User: What chemical problem does this site on bacterial 4a-hydroxytetrahydrobiopterin dehydratase pose for a 63-residue minibinder?

Target: MEVIPIEQLENYLADMKHWFIEGSSITKNYVFPNFKDAISFVNKIADLAEKENHHPDIKIFNYRNVTISLSTHSAGGVTEKDINFAKSVDSLY

Starting binder: QYNYYYRLQAYYYRQYYENDGNEEIVYEFLRKVQQLLEQGELTEEDERILRLAQRYFRRNFLA

Here is the predicted structure of the unmutated complex.
Amino acid sequence: MEVIPIEQLENYLADMKHWFIEGSSITKNYVFPNFKDAISFVNKIADLAEKENHHPDIKIFNYRNVTISLSTHSAGGVTEKDINFAKSVDSLY
Amino acid sequence: QYNYYYRLQAYYYRQYYENDGNEEIVYEFLRKVQQLLEQGELTEEDERILRLAQRYFRRNFLA
């Protein structure tokens, strides 16, 4: 599984609204009406992560924000696996 | 190792949400980018990154 070169990654993200390049990862922030909805979203991502055996970094802050960061650690950057996972997360939102 | 301007973009992205979607943070970033582009001392790659960031912020955070 190969790291996506930066210019190709930018092309992927052109069609993935609110995702951005951060270090060796891609990151997106989701906003919810309340804390329970934010937690519910995190639990859905957890189910997806276990199913795909691919685990994002997840942060909840300011009670209703959920930040998701994705990379493939064994590859040292963003791969197609991360892109596909990100699209699946967007489908859960 | 990734370009300073990607880090600057990421900083303002996070500040936006940490300040509860404050659009003034977007305008502050856009003003800073415009000033850098007008100085004319950027490499071609840095200029490309900053122009992409302008498009990204306008598209994603402004009406």

Reply: The site spans a helix, a loop and several strands, mixing acidic side chains with hydrophobic ones and exposed backbone. A binder has to cover the greasy parts while compensating polar groups for the water they lose. In the starting model, the binder's first helix lies mainly along the target's strands, around Phe20, while its third helix meets target Glu10 and the loop around His18.

All structures and outcomes here are computed, and none has been confirmed by experiment.

User: For the first round, what happens to binding if we mutate binder arginine 48 to asparagine?

Reply: It is predicted to get much weaker. Arg48, in the third helix, forms a salt bridge with target Glu10. Asparagine is short and neutral, so losing that pairing is a plausible cause, though the mutant cannot be placed reliably enough to read its contacts. The starting design stays.

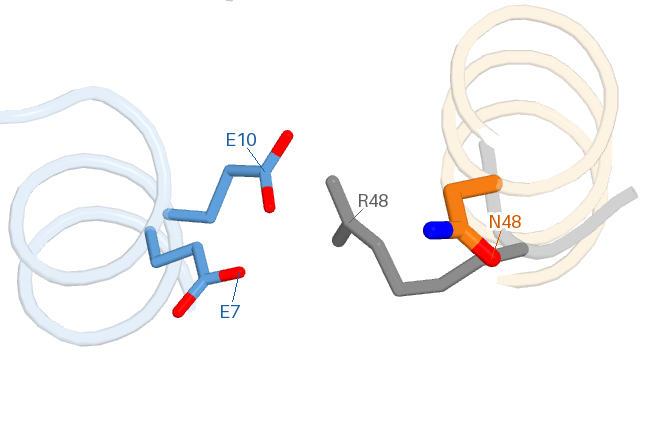
Binder arginine 48 to asparagine, with the old side chain gray, the new one orange, and target Glu7 and Glu10 blue. Only one of the repeated predictions is pictured each time, with dashes for its possible hydrogen bonds; some don't hold up in repeat predictions, and the text doesn't count them.

User: Is binding impaired by changing leucine 52 to phenylalanine in the same helix?

Reply: No, predicted binding is enhanced. Both residues rest against target Glu10, but binder Arg48 now also touches target Glu7 and forms a salt bridge with it. The flat ring may seat this helix better. Phe52 joins the best design so far.

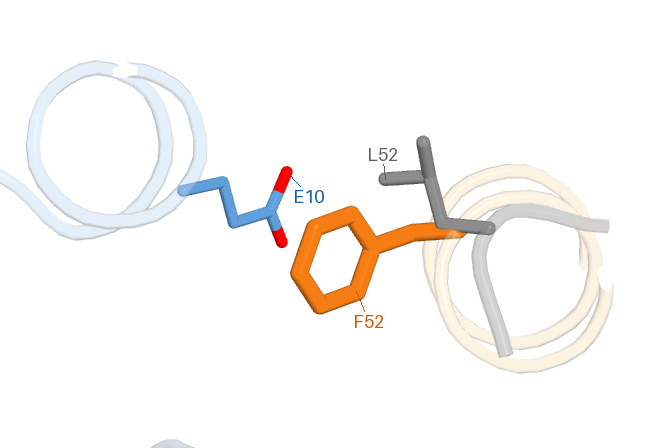
Binder leucine 52 to phenylalanine, beside target Glu10.

User: Would taking that phenylalanine 52 to histidine compromise the binder's hold?

Reply: Unlikely; the modelled hold stays about the same. Histidine keeps the contact with target Glu10, suggesting that a more polar ring can serve. Binder Gln1 gains a backbone hydrogen bond to target Gly23, while binder Tyr2 and Tyr6 lose contact with target Gly23 and Ile21, respectively. Phe52 stays.

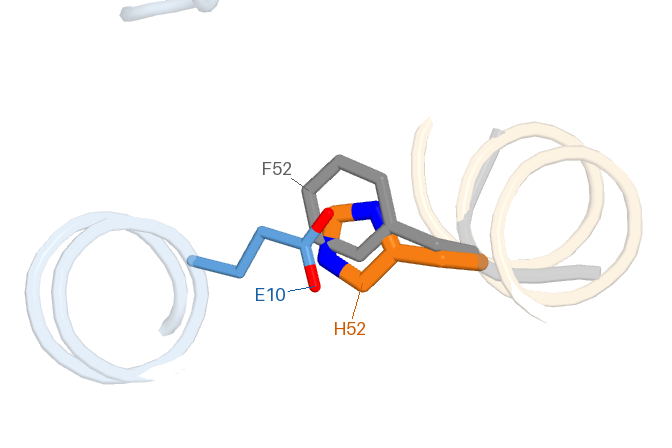
Binder phenylalanine 52 to histidine, beside target Glu10.

User: Up, down, or flat: binding after mutating binder arginine 48 to tyrosine?

Reply: Sharply down, in the prediction. Tyrosine touches and hydrogen-bonds to target Glu10, but the salt bridges to Glu7 and Glu10 are gone. A neutral donor seems a poor substitute for positive charge beside these carboxylates, so Arg48 remains.

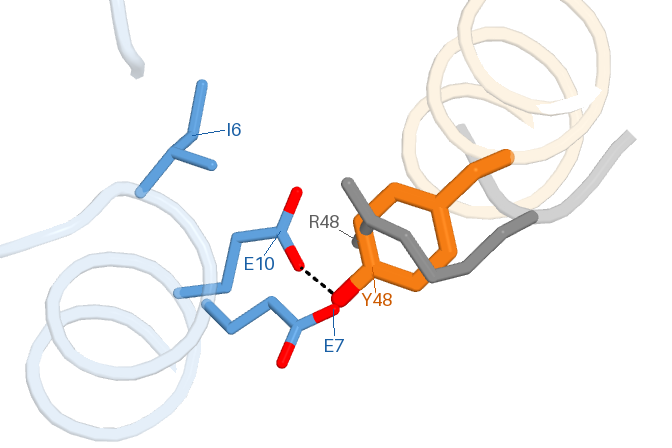
Binder arginine 48 to tyrosine, with target Ile6, Glu7 and Glu10.

User: If glutamate 18 to tyrosine goes into the binder's first helix, is the complex more or less stable?

Reply: About equally stable, as modelled. Glu18 lies against target Phe61, whereas tyrosine only grazes it, so the rings apparently form no useful stack. Binder Tyr2 picks up a contact with target Ile21, but the mutation is not kept.

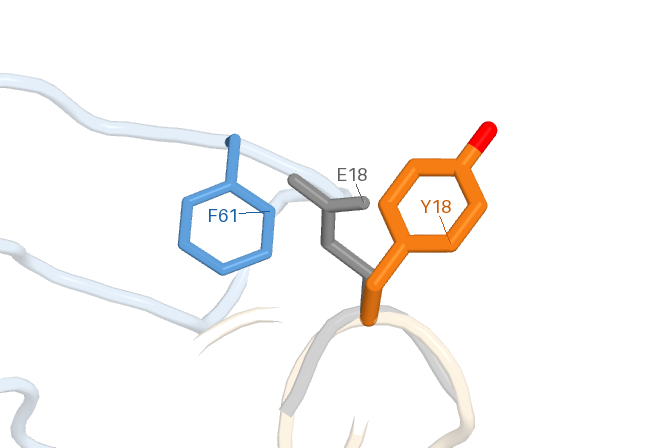
Binder glutamate 18 to tyrosine, near target Phe61.

User: What happens to binding if we go with glutamate 18 to arginine instead?

Reply: It is predicted to improve. The contacts don't explain why: the packing against target Phe61 disappears, and arginine sits near target Lys59, a like charge that would ordinarily repel it. Arg18 is carried forward alongside Phe52.

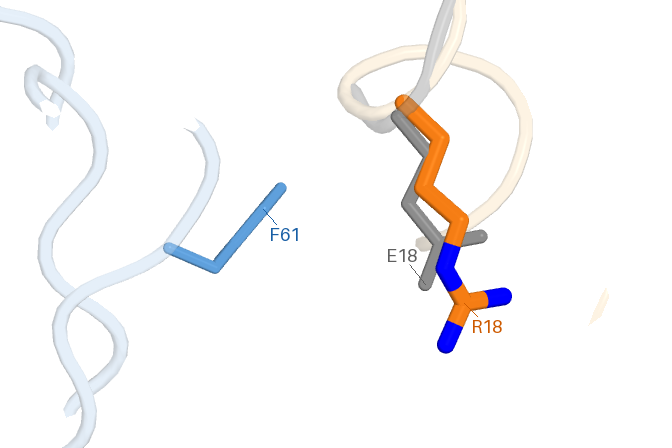
Binder glutamate 18 to arginine, near target Phe61.

User: Is binding impaired by mutating binder tyrosine 13 to methionine?

Reply: Yes, severely, according to the prediction. From the first helix, Tyr13 contacts target Phe20 and Asn29 and hydrogen-bonds to the backbone of His18 and Asn29. Methionine, lacking both ring and hydroxyl, retains only the Phe20 contact. New contacts from binder Tyr2 to target Ile6 and Ser24 apparently cannot compensate, and Tyr13 stays.

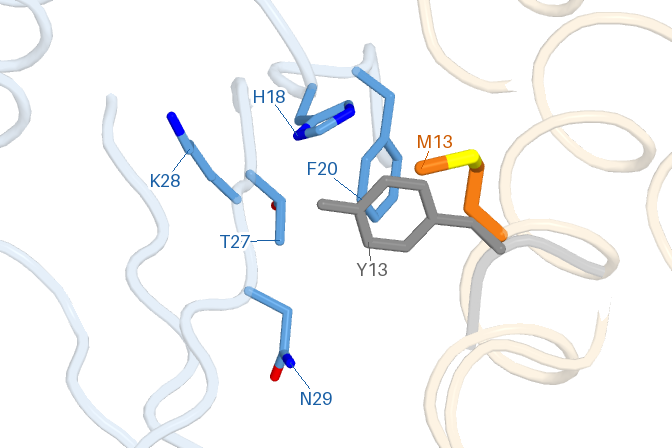
Binder tyrosine 13 to methionine, with target His18, Phe20, Thr27, Lys28 and Asn29.

User: Would changing the binder's own phenylalanine 61 to methionine loosen its hold?

Reply: Yes, the expected hold is far weaker. This third-helix ring leans on target His18, which methionine hardly reaches, and binder Asp20 also loses its salt bridge to target Arg64. A broad, rigid face probably suits the histidine better than a flexible chain. The binder keeps Phe61.

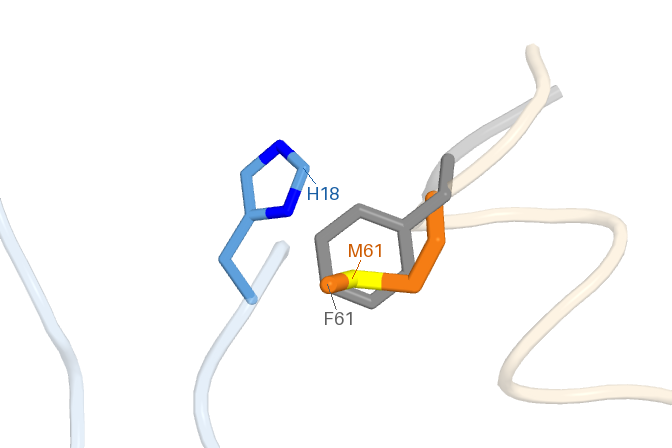
Binder phenylalanine 61 to methionine, beside target His18.

User: Up, down, or flat: binding after binder tyrosine 6 to lysine?

Reply: Predicted binding goes far down. Tyr6, in the first helix, covers target Ile6 and Ile21 and hydrogen-bonds to Glu10. Lysine merely brushes Ile6, and binder Arg48 loses its salt bridge to target Glu7. Despite the nearby acids, this spot seems to need hydrophobic bulk, so Tyr6 is retained.

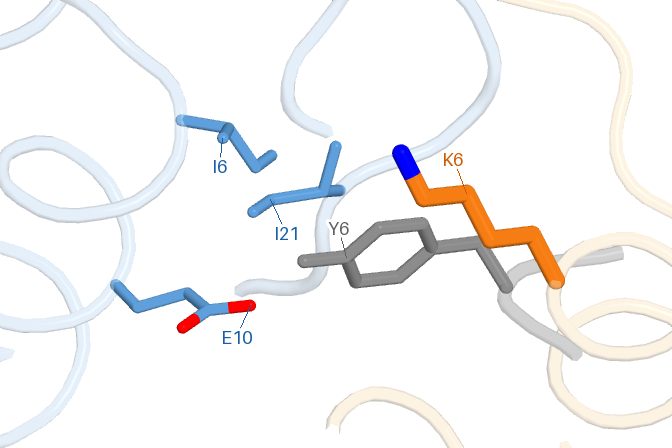
Binder tyrosine 6 to lysine, with target Ile6, Glu10 and Ile21.

User: With tyrosine 56 to arginine in the binder's third helix, is the complex more or less stable?

Reply: Much more stable, in the model. Tyr56 lies against target His18, Trp19 and Phe20, hydrogen-bonding to the backbone of His18 and Trp19. Arginine instead touches target Leu13 and bonds to the backbone of Leu13, Met16 and Trp19. Its positive tip probably suits the carbonyl oxygens exposed where the target's helix gives way to a loop.

Elsewhere, binder Gln9 gains a hydrogen bond to the backbone of target Ile21, and binder Phe52 now reaches that residue too. Binder Tyr13 gives up its backbone hydrogen bonds and its contact with target Asn29. The best design so far now carries Arg18, Phe52 and Arg56.

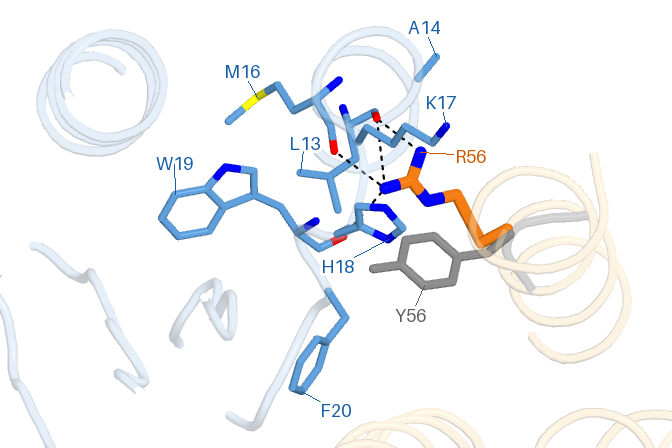
Binder tyrosine 56 to arginine, with target residues including Leu13, Met16, His18, Trp19 and Phe20.

User: What happens to binding if binder phenylalanine 52 goes to glycine?

Reply: It is computed to get much weaker. The ring's contacts with target Glu10 and Ile21 vanish, as do the hydrogen bonds from binder Gln9 to target Ile21 and binder Arg56 to target Met16. Binder Tyr2 and Tyr6 gain contacts, but glycine probably leaves a gap and may destabilize the helix. Phe52 stays.

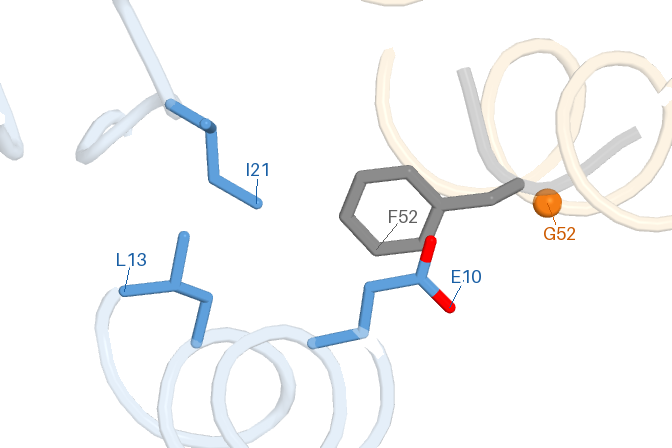
Binder phenylalanine 52 to glycine, with target Glu10, Leu13 and Ile21.

User: Is binding impaired by phenylalanine 52 to tyrosine?

Reply: No, predicted binding is preserved. Tyrosine still rests on target Glu10, though no longer on Ile21, which suggests that the ring matters more than that particular contact. The hydroxyl brings no evident advantage, and the binder keeps Phe52.

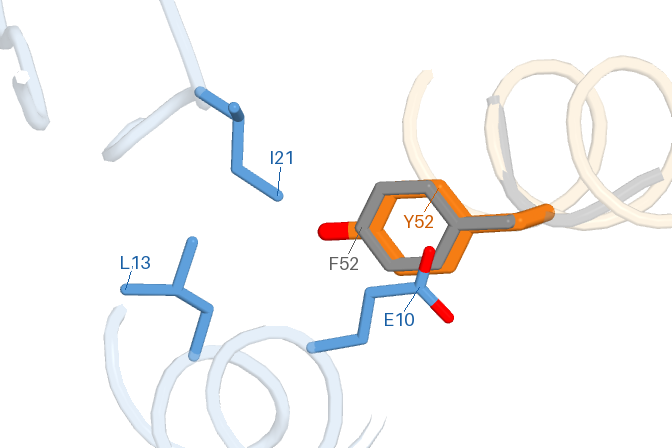
Binder phenylalanine 52 to tyrosine, with target Glu10, Leu13 and Ile21.

User: Would phenylalanine 52 to methionine compromise the binder's hold?

Reply: Yes, the modelled hold weakens. Methionine also touches target Glu10 without Ile21, but here binder Gln9 loses its hydrogen bond as well. Although binder Tyr6 and Tyr17 gain contacts with target Glu10 and Val31, respectively, a flexible chain may support the interface less well than a ring. The mutation is dropped.

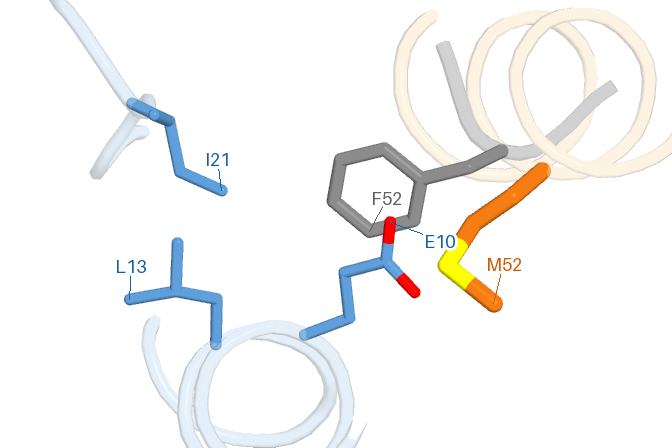
Binder phenylalanine 52 to methionine, with target Glu10, Leu13 and Ile21.

User: Up, down, or flat this round: binding after binder glutamine 9 to leucine?

Reply: Down by a large margin, as predicted. Gln9 links the first helix to the backbone of target Ile21. Leucine's side chain cannot hydrogen-bond and finds no lasting contact, while binder Phe52 also slips off Ile21. This stretch of strand appears to want a polar partner, so Gln9 remains.

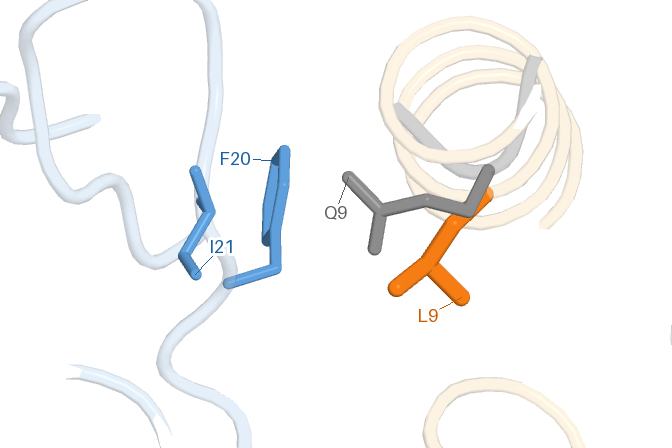
Binder glutamine 9 to leucine, beside target Phe20 and Ile21.

User: If phenylalanine 52 to arginine goes into the binder, is the complex more or less stable?

Reply: Less stable, by the prediction. Arginine touches target Glu10 and forms salt bridges with Glu7 and Glu10, but loses contact with Ile21. Binder Gln9 loses its hydrogen bond too, and binder Arg48 no longer lies against target Glu7. Extra charge pairing apparently cannot replace the ring's fit, so Phe52 stays.

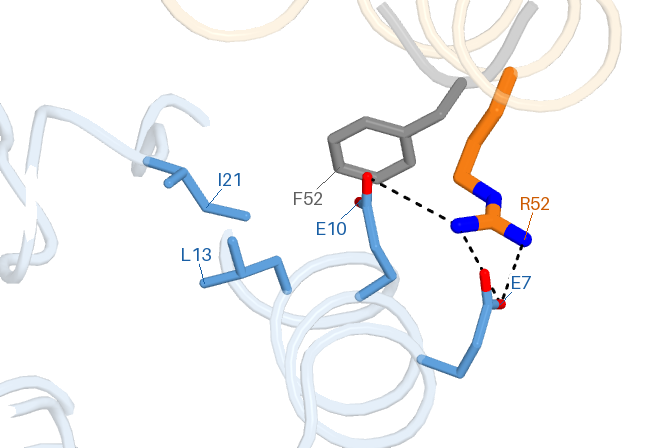
Binder phenylalanine 52 to arginine, with target Glu7, Glu10, Leu13 and Ile21.

User: What happens to binding with phenylalanine 52 to alanine?

Reply: It is expected to weaken. Alanine makes no consistent contact with the target. Binder Tyr2 and Tyr6 gain contacts, but Gln9 loses its hydrogen bond and Arg48 its salt bridge to target Glu7. The penalty is milder than with glycine, perhaps because alanine favors a helix. Phe52 is retained.

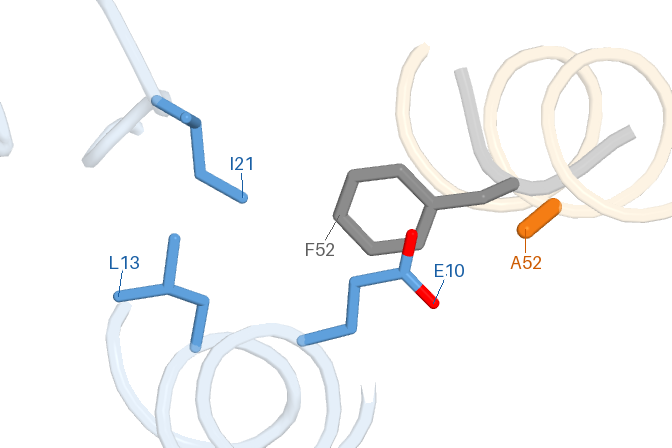
Binder phenylalanine 52 to alanine, with target Glu10, Leu13 and Ile21.

User: Is binding impaired by mutating binder arginine 48 to methionine?

Reply: Yes, predicted binding is greatly impaired. Methionine still touches target Glu7 but cannot form salt bridges with it or Glu10. Binder Arg56 now pairs with Glu10, while binder Gln9 and Asp20 lose hydrogen bonds to target Ile21 and Asn62, respectively. Together with the asparagine and tyrosine rounds, this points to a need for charge here. Arg48 stays.

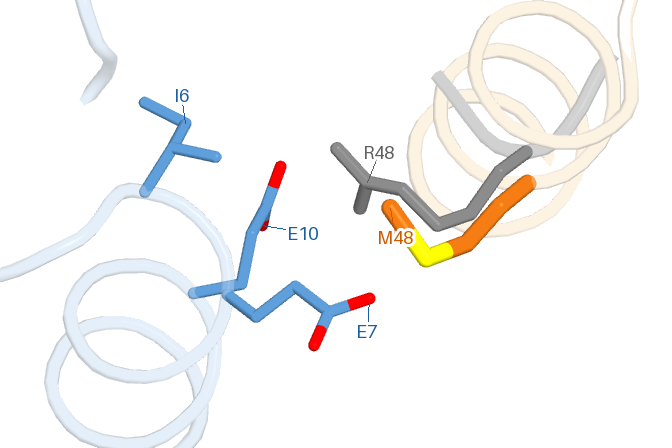
Binder arginine 48 to methionine, with target Ile6, Glu7 and Glu10.

User: Would arginine 56 to lysine compromise the binder's hold?

Reply: Unlikely; the computed hold is roughly unchanged. Lysine keeps the contact with target Leu13 and the hydrogen bonds to the backbone of Leu13, Met16 and Trp19, while binder Arg59 gains a salt bridge to target Asp15. Either long, positive donor seems to fit, and Arg56 remains.

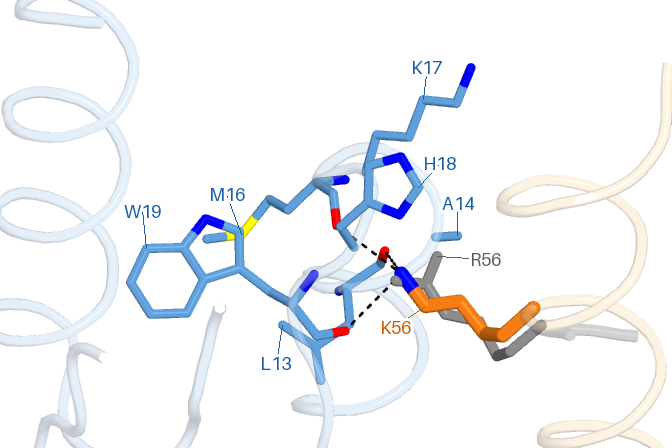
Binder arginine 56 to lysine, with target residues including Leu13, Met16 and Trp19.

User: Which design comes out best overall?

Reply: The one combining glutamate 18 to arginine, leucine 52 to phenylalanine and tyrosine 56 to arginine. It is predicted to bind far better than the starting binder, and its interface is modelled with confidence.

Final binder: QYNYYYRLQAYYYRQYYRNDGNEEIVYEFLRKVQQLLEQGELTEEDERILRFAQRRFRRNFLA

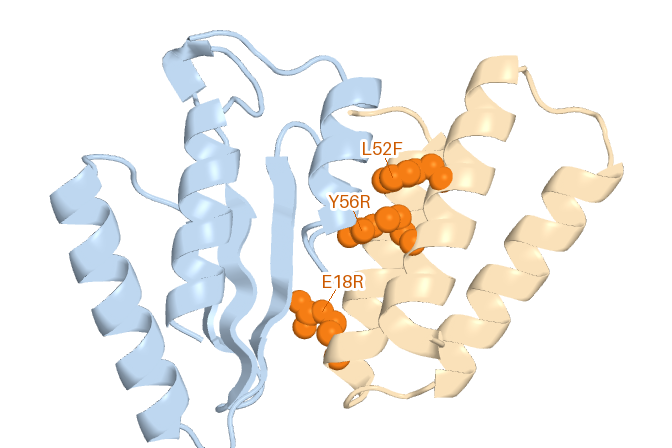
The whole final complex, with the target pale blue, the binder pale orange and the side chains that differ from the start as orange spheres.

User: What does this target want from a binder?

Reply: On the binder's third helix, the predictions favor arginine at 48 for target Glu7 and Glu10, and arginine or lysine at 56 for the backbone of target Leu13, Met16 and Trp19. Between them, position 52 does best with a ring against target Glu10: phenylalanine, with tyrosine and histidine comparable where tried. Binder Phe61 supplies another ring against target His18.

On the first helix, they favor Tyr6 over target Ile6 and Ile21, Gln9 bonding to the backbone of target Ile21, and Tyr13 against target Phe20. Arginine is also preferred at binder position 18, for unclear reasons.

The predictions argue against neutral residues at binder position 48, small or non-aromatic ones at 52, leucine at 9, and methionine in place of the rings at 13 or 61. They also discourage adding positive charge simply because acids are nearby: at 6 and 52, trading a ring for a charge weakens modelled binding.